Client: What surface does this antibody cover?

Consultant: A mostly helical face of a MarR family transcriptional regulator from Acidimicrobiia, where hydrophobic side chains lie among charged ones. Every structure and outcome here comes from computer prediction, not from an experiment.

Client: The target sequence is: MAEVDLTLAQYRVLVFVDGVDRPATEVARLLGVSPSTLTSVVDGLCGRDLVQRLSDPADGRRVVLSITDDGRARVARADAAVADRLSGLLARLGPERASAALDGLDLLNEAMDDYLREHFGGRR

The starting Fv, numbered sequentially along each chain, is: VH: QVQLVQSGSELKKPGASVKVSCKASGYTSTGYPIHWVRQAPGQGLEWMGWINAKTGEPTYADDFKGRFVFSLDTSVSTAYLQISSLKAEDTAVYYCARALRPKQPFDYWGQGTLVTVSS VL: DIVMTQSPLSLPVTPGEPASISCKSSQSIRRPFFGFSYLAWYLQKPGQSPQLLIYWAFLRFSGVPDRFSGSGSGTDFTLKISRVEAEDVGVYYCKQSLDLSAFGQGTKLEIK

In silico complex, binder last:
């Protein structure tokens, strides 16, 4: 994260809105942070032109977070760094154990998908 | 050595039915989903759906709900694709493929089964 | 439904030169908590079954030469071949597996 000049909180916000515009309140709940804490993180991202605030067409007082092209590029750099680290770790396990580890990550992703569906109506 | 061996080519008339088999060997087949993929002549790959190898529960892509039925016979480690009321547009190569989980990539593919529907 | 769009659809390449294939999804195929994209690349050589090249957008499958690399996340993905060889001829497909599955239209790589 430091290599791409992002805090962990900033990276998580970008990931949550990559390809999916989300209400700020939803992003705060996904992060497990207060609205004021999210506002601070998002202010930093907006000041760097990585995220923008938009008005919700259905309710002009609601704030929707949208990733910019620069934000998408920054996430891509962060993802590449994570991918490189993950590849190195998987190589230490050997093919069979690496496959089992990736299966475990997919199980956790499925559990998270079920959680989001139950609490956010399957919004993406 | 993991293998998926499919049944041979079929020539059918419109309105008939066909059952394509996909026999798994070299691994414990009950742990791995089987997916089905269609490729019409000169066309790209089209995902049809998958079957849970433990429960036998199928999931179909929208375009394949109806005349297409996935099934298993675990006693012979074989998955089946049955197509009823065949139409000329069903002419294609049908592949089976294995994945570790439903969202994982297909690491092993069958050789494909050509089904030709012609009057 | 998530639509996968590849470009170009036809790619003539001189042997020894690089090649790049783009794949775009109509919506993000990343998970928020474990932010990897469920994107795979397959090659179908003439007369053969498809074979896996890349999964999770960047992980090279066992036995795949290192001249193949994948990149991208969210909605925009790229497959690169650093130096095209004659054996690389065929049709390349991207596939998403986040919500059901869907293939791209295919990119036919040819030697010119």
């Amino acid at each position: 994260m430091a290599e791409v000049d992002l805090t962990l909180a900033q990276y998580r916000v970008l990931v949550f809105v990559d390809g999916v515009d989300r209400p700020a309140t939803e992003v705060a709940r996904l992060l497990g942070v207060s609205p004021s804490t999210l506002t601070s993180v998002v202010d930093g991202l907006c000041g760097r032109d990585l995220v923008q605030r938009l008005s919700d067409p259905a309710d002009g007082r609601r704030v929707v977070l949208s990733i910019t092209d620069d934000g998408r590029a920054r996430v891509a750099r962060a993802d590449a760094a994570v991918a490189d680290r993950l590849s190195g770790l998987l190589a230490r396990l050997g093919p069979e154990r690496a496959s089992a580890a990736l299966d475990g990550l997919d199980l956790l992703n499925e559990a998270m998908d079920d959680y989001l569906r139950e609490h956010f109506g399957g919004r993406r | 050595q993991v293998q998926l061996v499919q049944s041979g080519s079929e020539l059918k008339k419109p309105g008939a039915s066909v059952k394509v088999s996909c026999k798994a060997s070299g691994y414990t087949s009950t742990g791995y989903p089987i997916h089905w993929v269609r490729q019409a002549p000169g066309q790209g790959l089209e995902w049809m759906g998958w079957i849970n190898a433990k429960t036998g529960e199928p999931t179909y892509a929208d375009d394949f709900k109806g005349r297409f039925v996935f099934s298993l016979d675990t006693s012979v480690s074989t998955a089946y694709l049955q197509i009823s009321s065949l139409k000329a547009e069903d002419t294609a190569v049908y592949y089976c493929a294995r994945a570790l989980r439903p969202k994982q990539p297909f690491d092993y593919w069958g050789q494909g089964t050509l089904v030709t529907v012609s009057s | 439904d998530i639509v996968m769009t590849q470009s170009p659809l036809s790619l003539p390449v001189t042997p020894g030169e690089p090649a790049s294939i783009s794949c775009k999804s109509s919506q993000s195929i990343r998970r928020p908590f474990f932010g990897f994209s469920y994107l795979a690349w397959y090659l179908q050589k003439p007369g053969q079954s498809p074979q896996l090249l890349i999964y999770w957008a960047f992980l090279r499958f066992s036995g795949v030469p290192d001249r193949f690399s994948g990149s991208g996340s969210g909605t925009d993905f790229t497959l690169k071949i650093s130096r095209v060889e004659a054996e690389d001829v065929g049709v390349y497909y991207c596939k998403q597996s986040l919500d059901l599955s869907a293939f791209g239209q295919g990119t036919k790589l040819e030697i010119k």

What does D to S at light position 99 do?

Consultant: Predicted affinity is about the same. Neither side chain at this CDR-L3 position keeps steady contact with the target, which probably explains the indifference. The starting design remains the incumbent, the best so far.

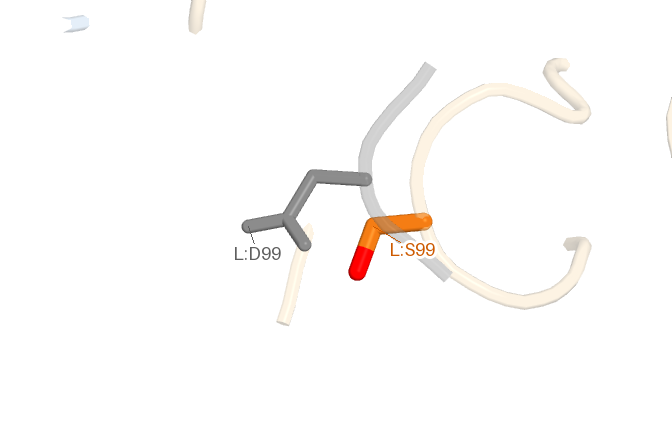
D to S at light position 99, with the old side chain gray and the new one orange; target residues, otherwise blue, are too distant to appear. The close-ups each come from a single predicted structure, whose polar contacts are dashed; a bond that most other predictions lack is treated as absent in the text.

Client: And F to S at light position 33?

Consultant: This mutant is a poorer predicted binder. Light F33, in CDR-L1, rests against target M112, whereas with serine the antibody cannot be placed reliably. Presumably a small polar group cannot replace the ring's hydrophobic surface.

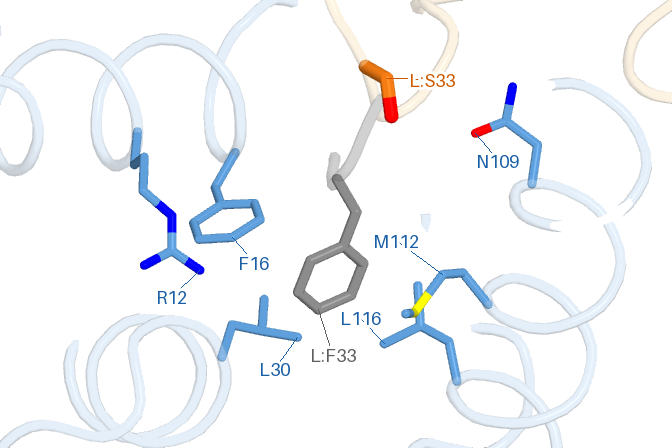
F to S at light position 33, overlaid on the incumbent's pose near target F16, N109 and M112.

Client: What about F to W at light position 36?

Consultant: Predicted affinity holds level. In CDR-L1, phenylalanine lies against target V82 and L86, while tryptophan reaches L86 and L105. Light L59 gains target L90, but other contacts go, including the hydrogen bond from heavy Q104 to target D106. Gains and losses may cancel, and the incumbent stays.

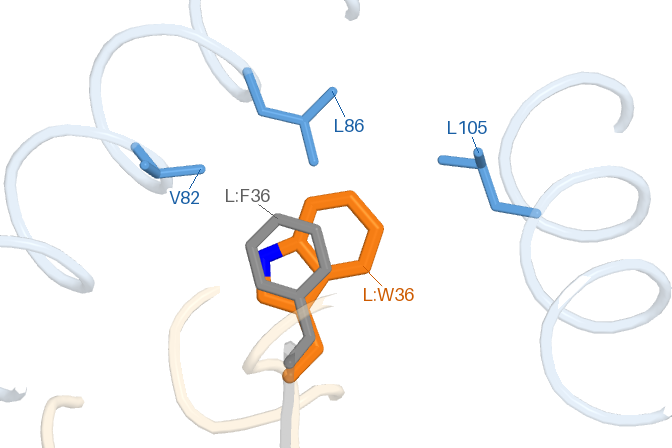
F to W at light position 36, with target V82, L86 and L105.

Client: How does S to D at light position 28 fare?

Consultant: Predicted affinity is lower. This CDR-L1 serine touches target G19 and makes a backbone hydrogen bond with target R124. The mutant has no dependable arrangement, so repulsion from nearby target D18 is only a possible cause.

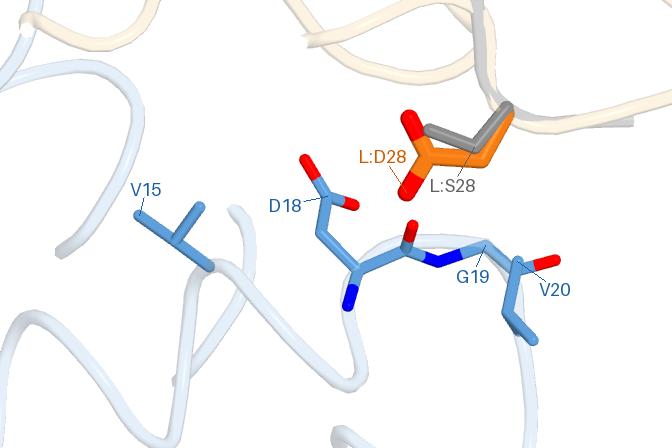
S to D at light position 28, overlaid on the incumbent's pose near target D18 and G19.

Client: And K to R at heavy position 103?

Consultant: It is a comparable predicted binder and is not kept. The CDR-H3 lysine has no consistent partner. Arginine forms a salt bridge with target D113 but also approaches the positive target R117, and hydrogen bonds elsewhere disappear, which may offset the attraction.

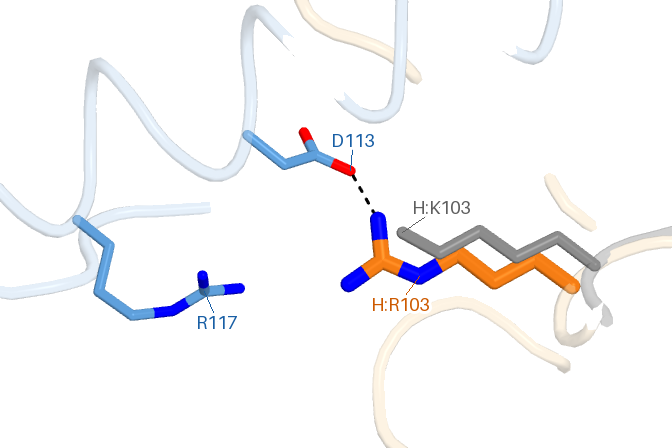
K to R at heavy position 103, with target D113 and R117.

Client: What happens with R to M at light position 31?

Consultant: This mutant is a better predicted binder and becomes the incumbent. The CDR-L1 arginine touches target N109 and pairs with target D113, but sits near the like charge of target R124. Methionine keeps only the N109 contact. The antibody shifts, moving light P32 from target F16 onto N109, M112 and D113. Relief of repulsion, or the new seating, may outweigh the lost salt bridge.

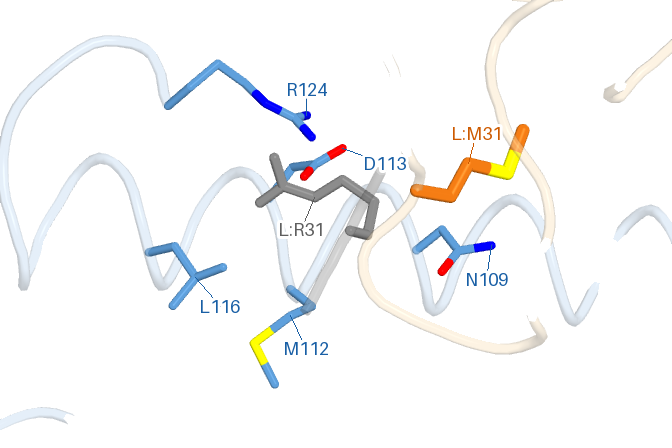
R to M at light position 31, with target N109, D113 and R124.

Client: And F to L at light position 58?

Consultant: Predicted affinity is essentially unchanged, so the incumbent stands. This CDR-L2 phenylalanine covers target A80 and A83, and leucine retains A83. The ring appears dispensable.

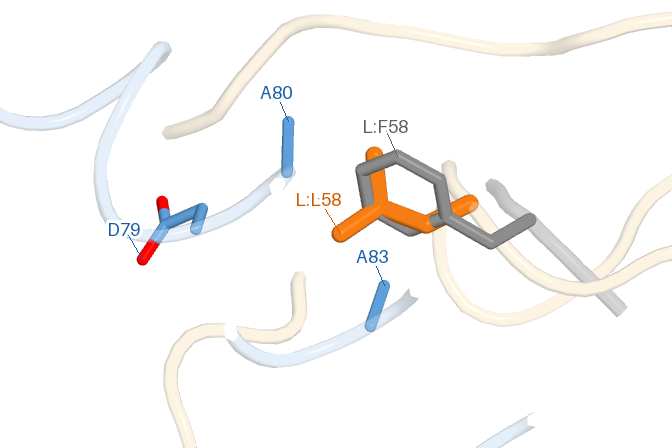
F to L at light position 58, with target D79, A80 and A83.

Client: What about P to L at light position 32 together with F to L at light position 58?

Consultant: Predicted affinity is higher, and both changes enter the incumbent. Light P32 lies against target N109, M112 and D113, whereas leucine there reaches the hydrophobic target V15, F16 and L116. At light position 58, contact moves from target A80 and A83 to D79 and A83. Since that change alone is neutral, light L32 probably supplies the gain by matching a greasy patch, though the two could cooperate.

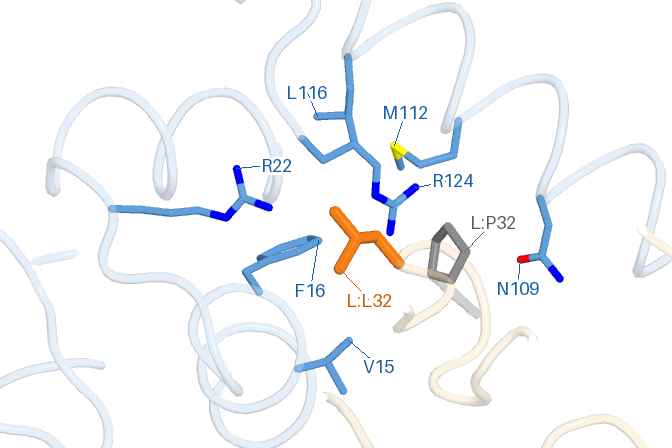
P to L at light position 32, with target V15, F16, M112 and L116.

Client: On this incumbent, what does F to W at light position 36 do?

Consultant: It makes a far poorer predicted binder. The ring moves from target A83 and L86 to V82 and L86. Along the same loop, light S28 leaves target G19, light L32 leaves target V15, and light Y38 loses its hydrogen bond to target D113. The altered loop seems less able to absorb the bulk, so tolerance in one design need not transfer to another.

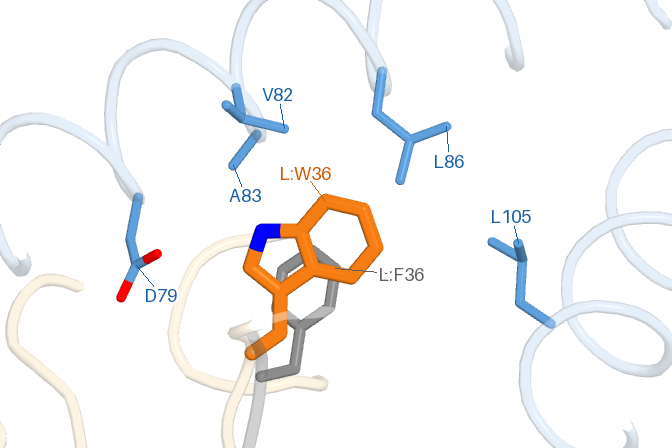
F to W at light position 36, with target V82, A83 and L86.

Client: And G to H at light position 35 with W to I at light position 56?

Consultant: Predicted affinity is much lower. Light G35 in CDR-L1 only grazes target Y11 and D79, while light W56 in CDR-L2 spreads over target L102, L105 and D106. The mutant's placement is uncertain. Crowding by histidine or loss of the broad ring could be responsible, and this pairing cannot separate them.

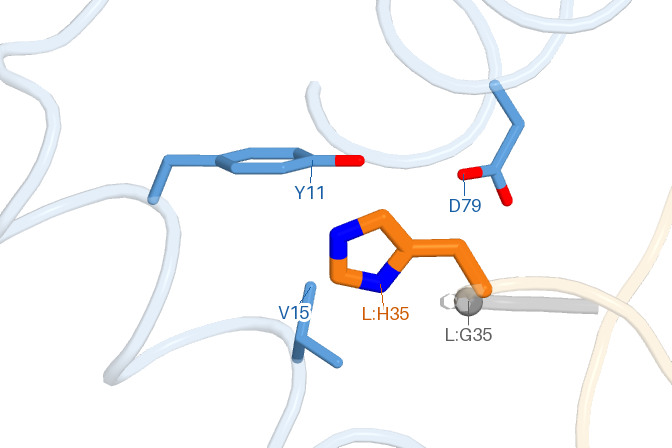
G to H at light position 35, with target Y11, V15 and D79.

Client: How about L to E at light position 32?

Consultant: That is a far poorer predicted binder. Glutamate keeps target L116 and gains a salt bridge with target R22 and a backbone hydrogen bond with target N109. However, it gives up leucine's contacts with target V15 and F16 and approaches the negative target D113. Hydrophobic fit apparently matters more here than an added charge pair.

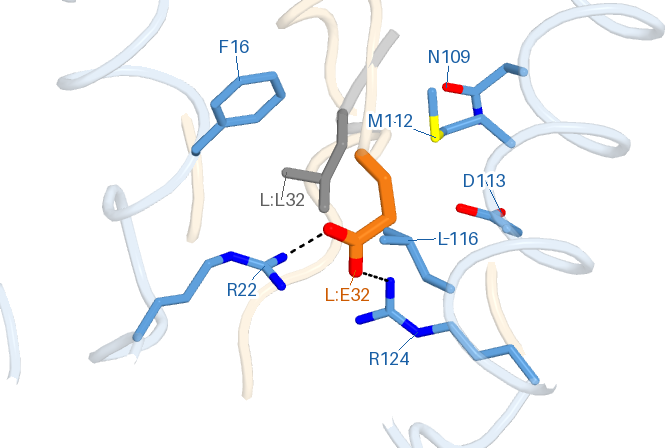
L to E at light position 32, with target F16, R22, D113 and L116.

Client: What does G to F at light position 35 do?

Consultant: Predicted affinity is much lower. Where glycine hardly meets the target, phenylalanine settles against target V82, A83 and L86. Despite some gains elsewhere, light R30 loses its packing against target D18 and its backbone hydrogen bond with target R124, and light L32 loses target V15. Glycine may permit a loop shape that its neighbors need.

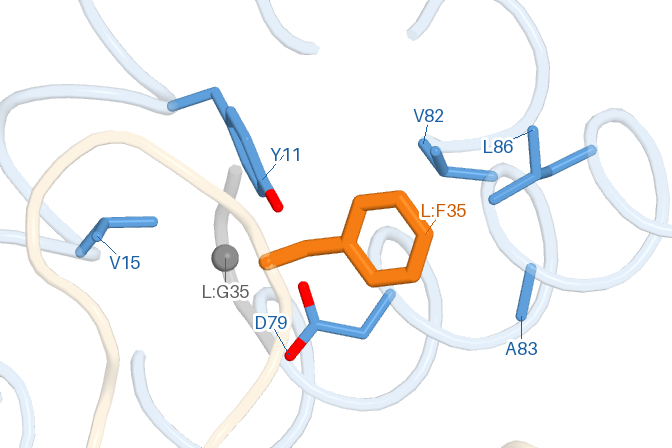
G to F at light position 35, with target Y11, D79, V82, A83 and L86.

Client: And R to I at light position 30?

Consultant: This mutant is a much poorer predicted binder. The CDR-L1 arginine forms salt bridges with target D18 and D79 and leans on target V15. With isoleucine, no trustworthy complex emerges, plausibly because a short, uncharged side chain cannot pair with those acids.

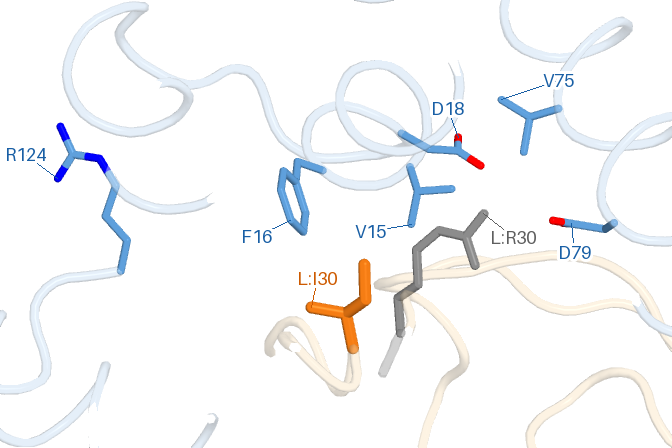
R to I at light position 30, with target V15, D18 and D79.

Client: What about Q to R at heavy position 104?

Consultant: Predicted affinity is far higher, making this the incumbent. The CDR-H3 glutamine simply touches target D106. Arginine lies along target L102 and D106 and forms salt bridges with target D103 and D106, although heavy R101 loses its own bridge to D106. A long, positive side chain seems well suited to this acidic stretch of helix.

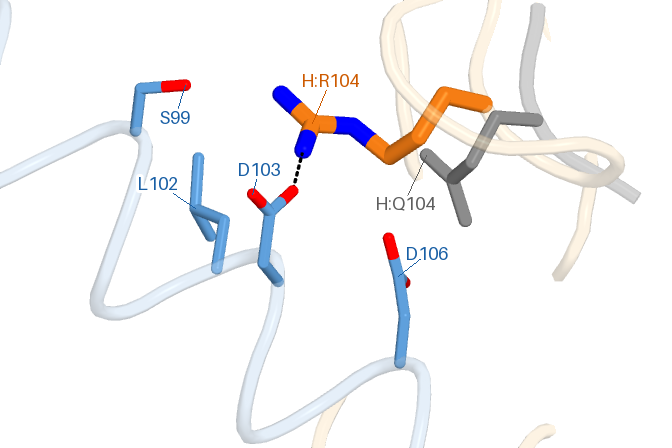
Q to R at heavy position 104, with target L102, D103 and D106.

Client: And F to N at light position 33?

Consultant: Predicted affinity is far lower. In the incumbent, phenylalanine sits against target L108 and N109, with backbone hydrogen bonds to target R12 and N109. Asparagine instead bonds to the backbone of target L108 and touches target M112. As with serine, a smaller polar residue appears unable to stand in for the ring.

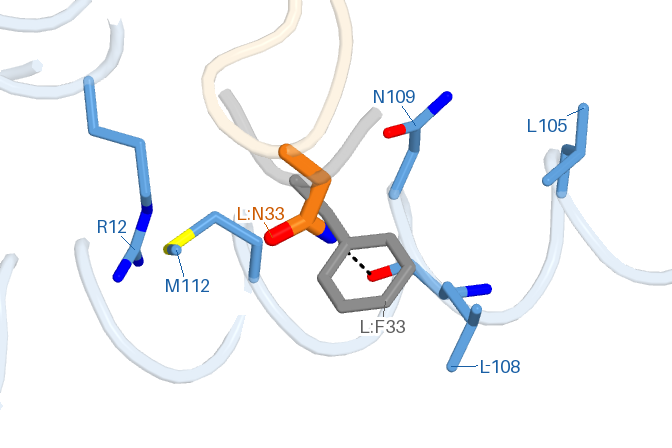
F to N at light position 33, with target R12, L108, N109 and M112.

Client: Which design comes out best overall?

Consultant: The one with R to M at light position 31, P to L at light position 32, F to L at light position 58 and Q to R at heavy position 104. It is a far better predicted binder than the start, with a confidently modelled interface.

Its sequence is: VH: QVQLVQSGSELKKPGASVKVSCKASGYTSTGYPIHWVRQAPGQGLEWMGWINAKTGEPTYADDFKGRFVFSLDTSVSTAYLQISSLKAEDTAVYYCARALRPKRPFDYWGQGTLVTVSS VL: DIVMTQSPLSLPVTPGEPASISCKSSQSIRMLFFGFSYLAWYLQKPGQSPQLLIYWALLRFSGVPDRFSGSGSGTDFTLKISRVEAEDVGVYYCKQSLDLSAFGQGTKLEIK

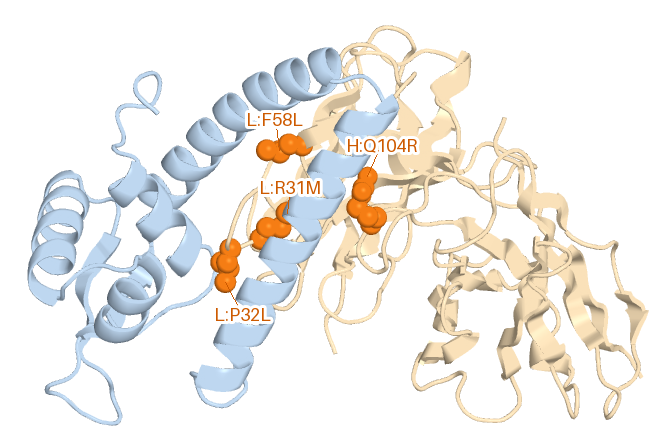
The whole final complex, with the target pale blue, the binder pale orange and side chains that differ from the start as orange spheres.

Client: So what does this target want from a binder?

Consultant: The predictions favor hydrophobic contact through CDR-L1, supported by arginines at the target's acidic sites: light R30 for target D18 and D79, and heavy R104 for target D103 and D106. They favor leucine at light position 32 against target F16 and L116, phenylalanine at light positions 33 and 36, uncharged methionine at light position 31, and glycine at light position 35. Light F34 and W56 also cover target leucines, though neither is changed alone, and light position 58 accepts leucine or phenylalanine.

They disfavor small polar residues at light position 33, acids at light positions 28 and 32, loss of the arginine at light position 30, and extra bulk at light positions 35 and 36 in the altered loop. A new salt bridge is not enough in itself, especially when it brings a like charge close or costs hydrophobic contact.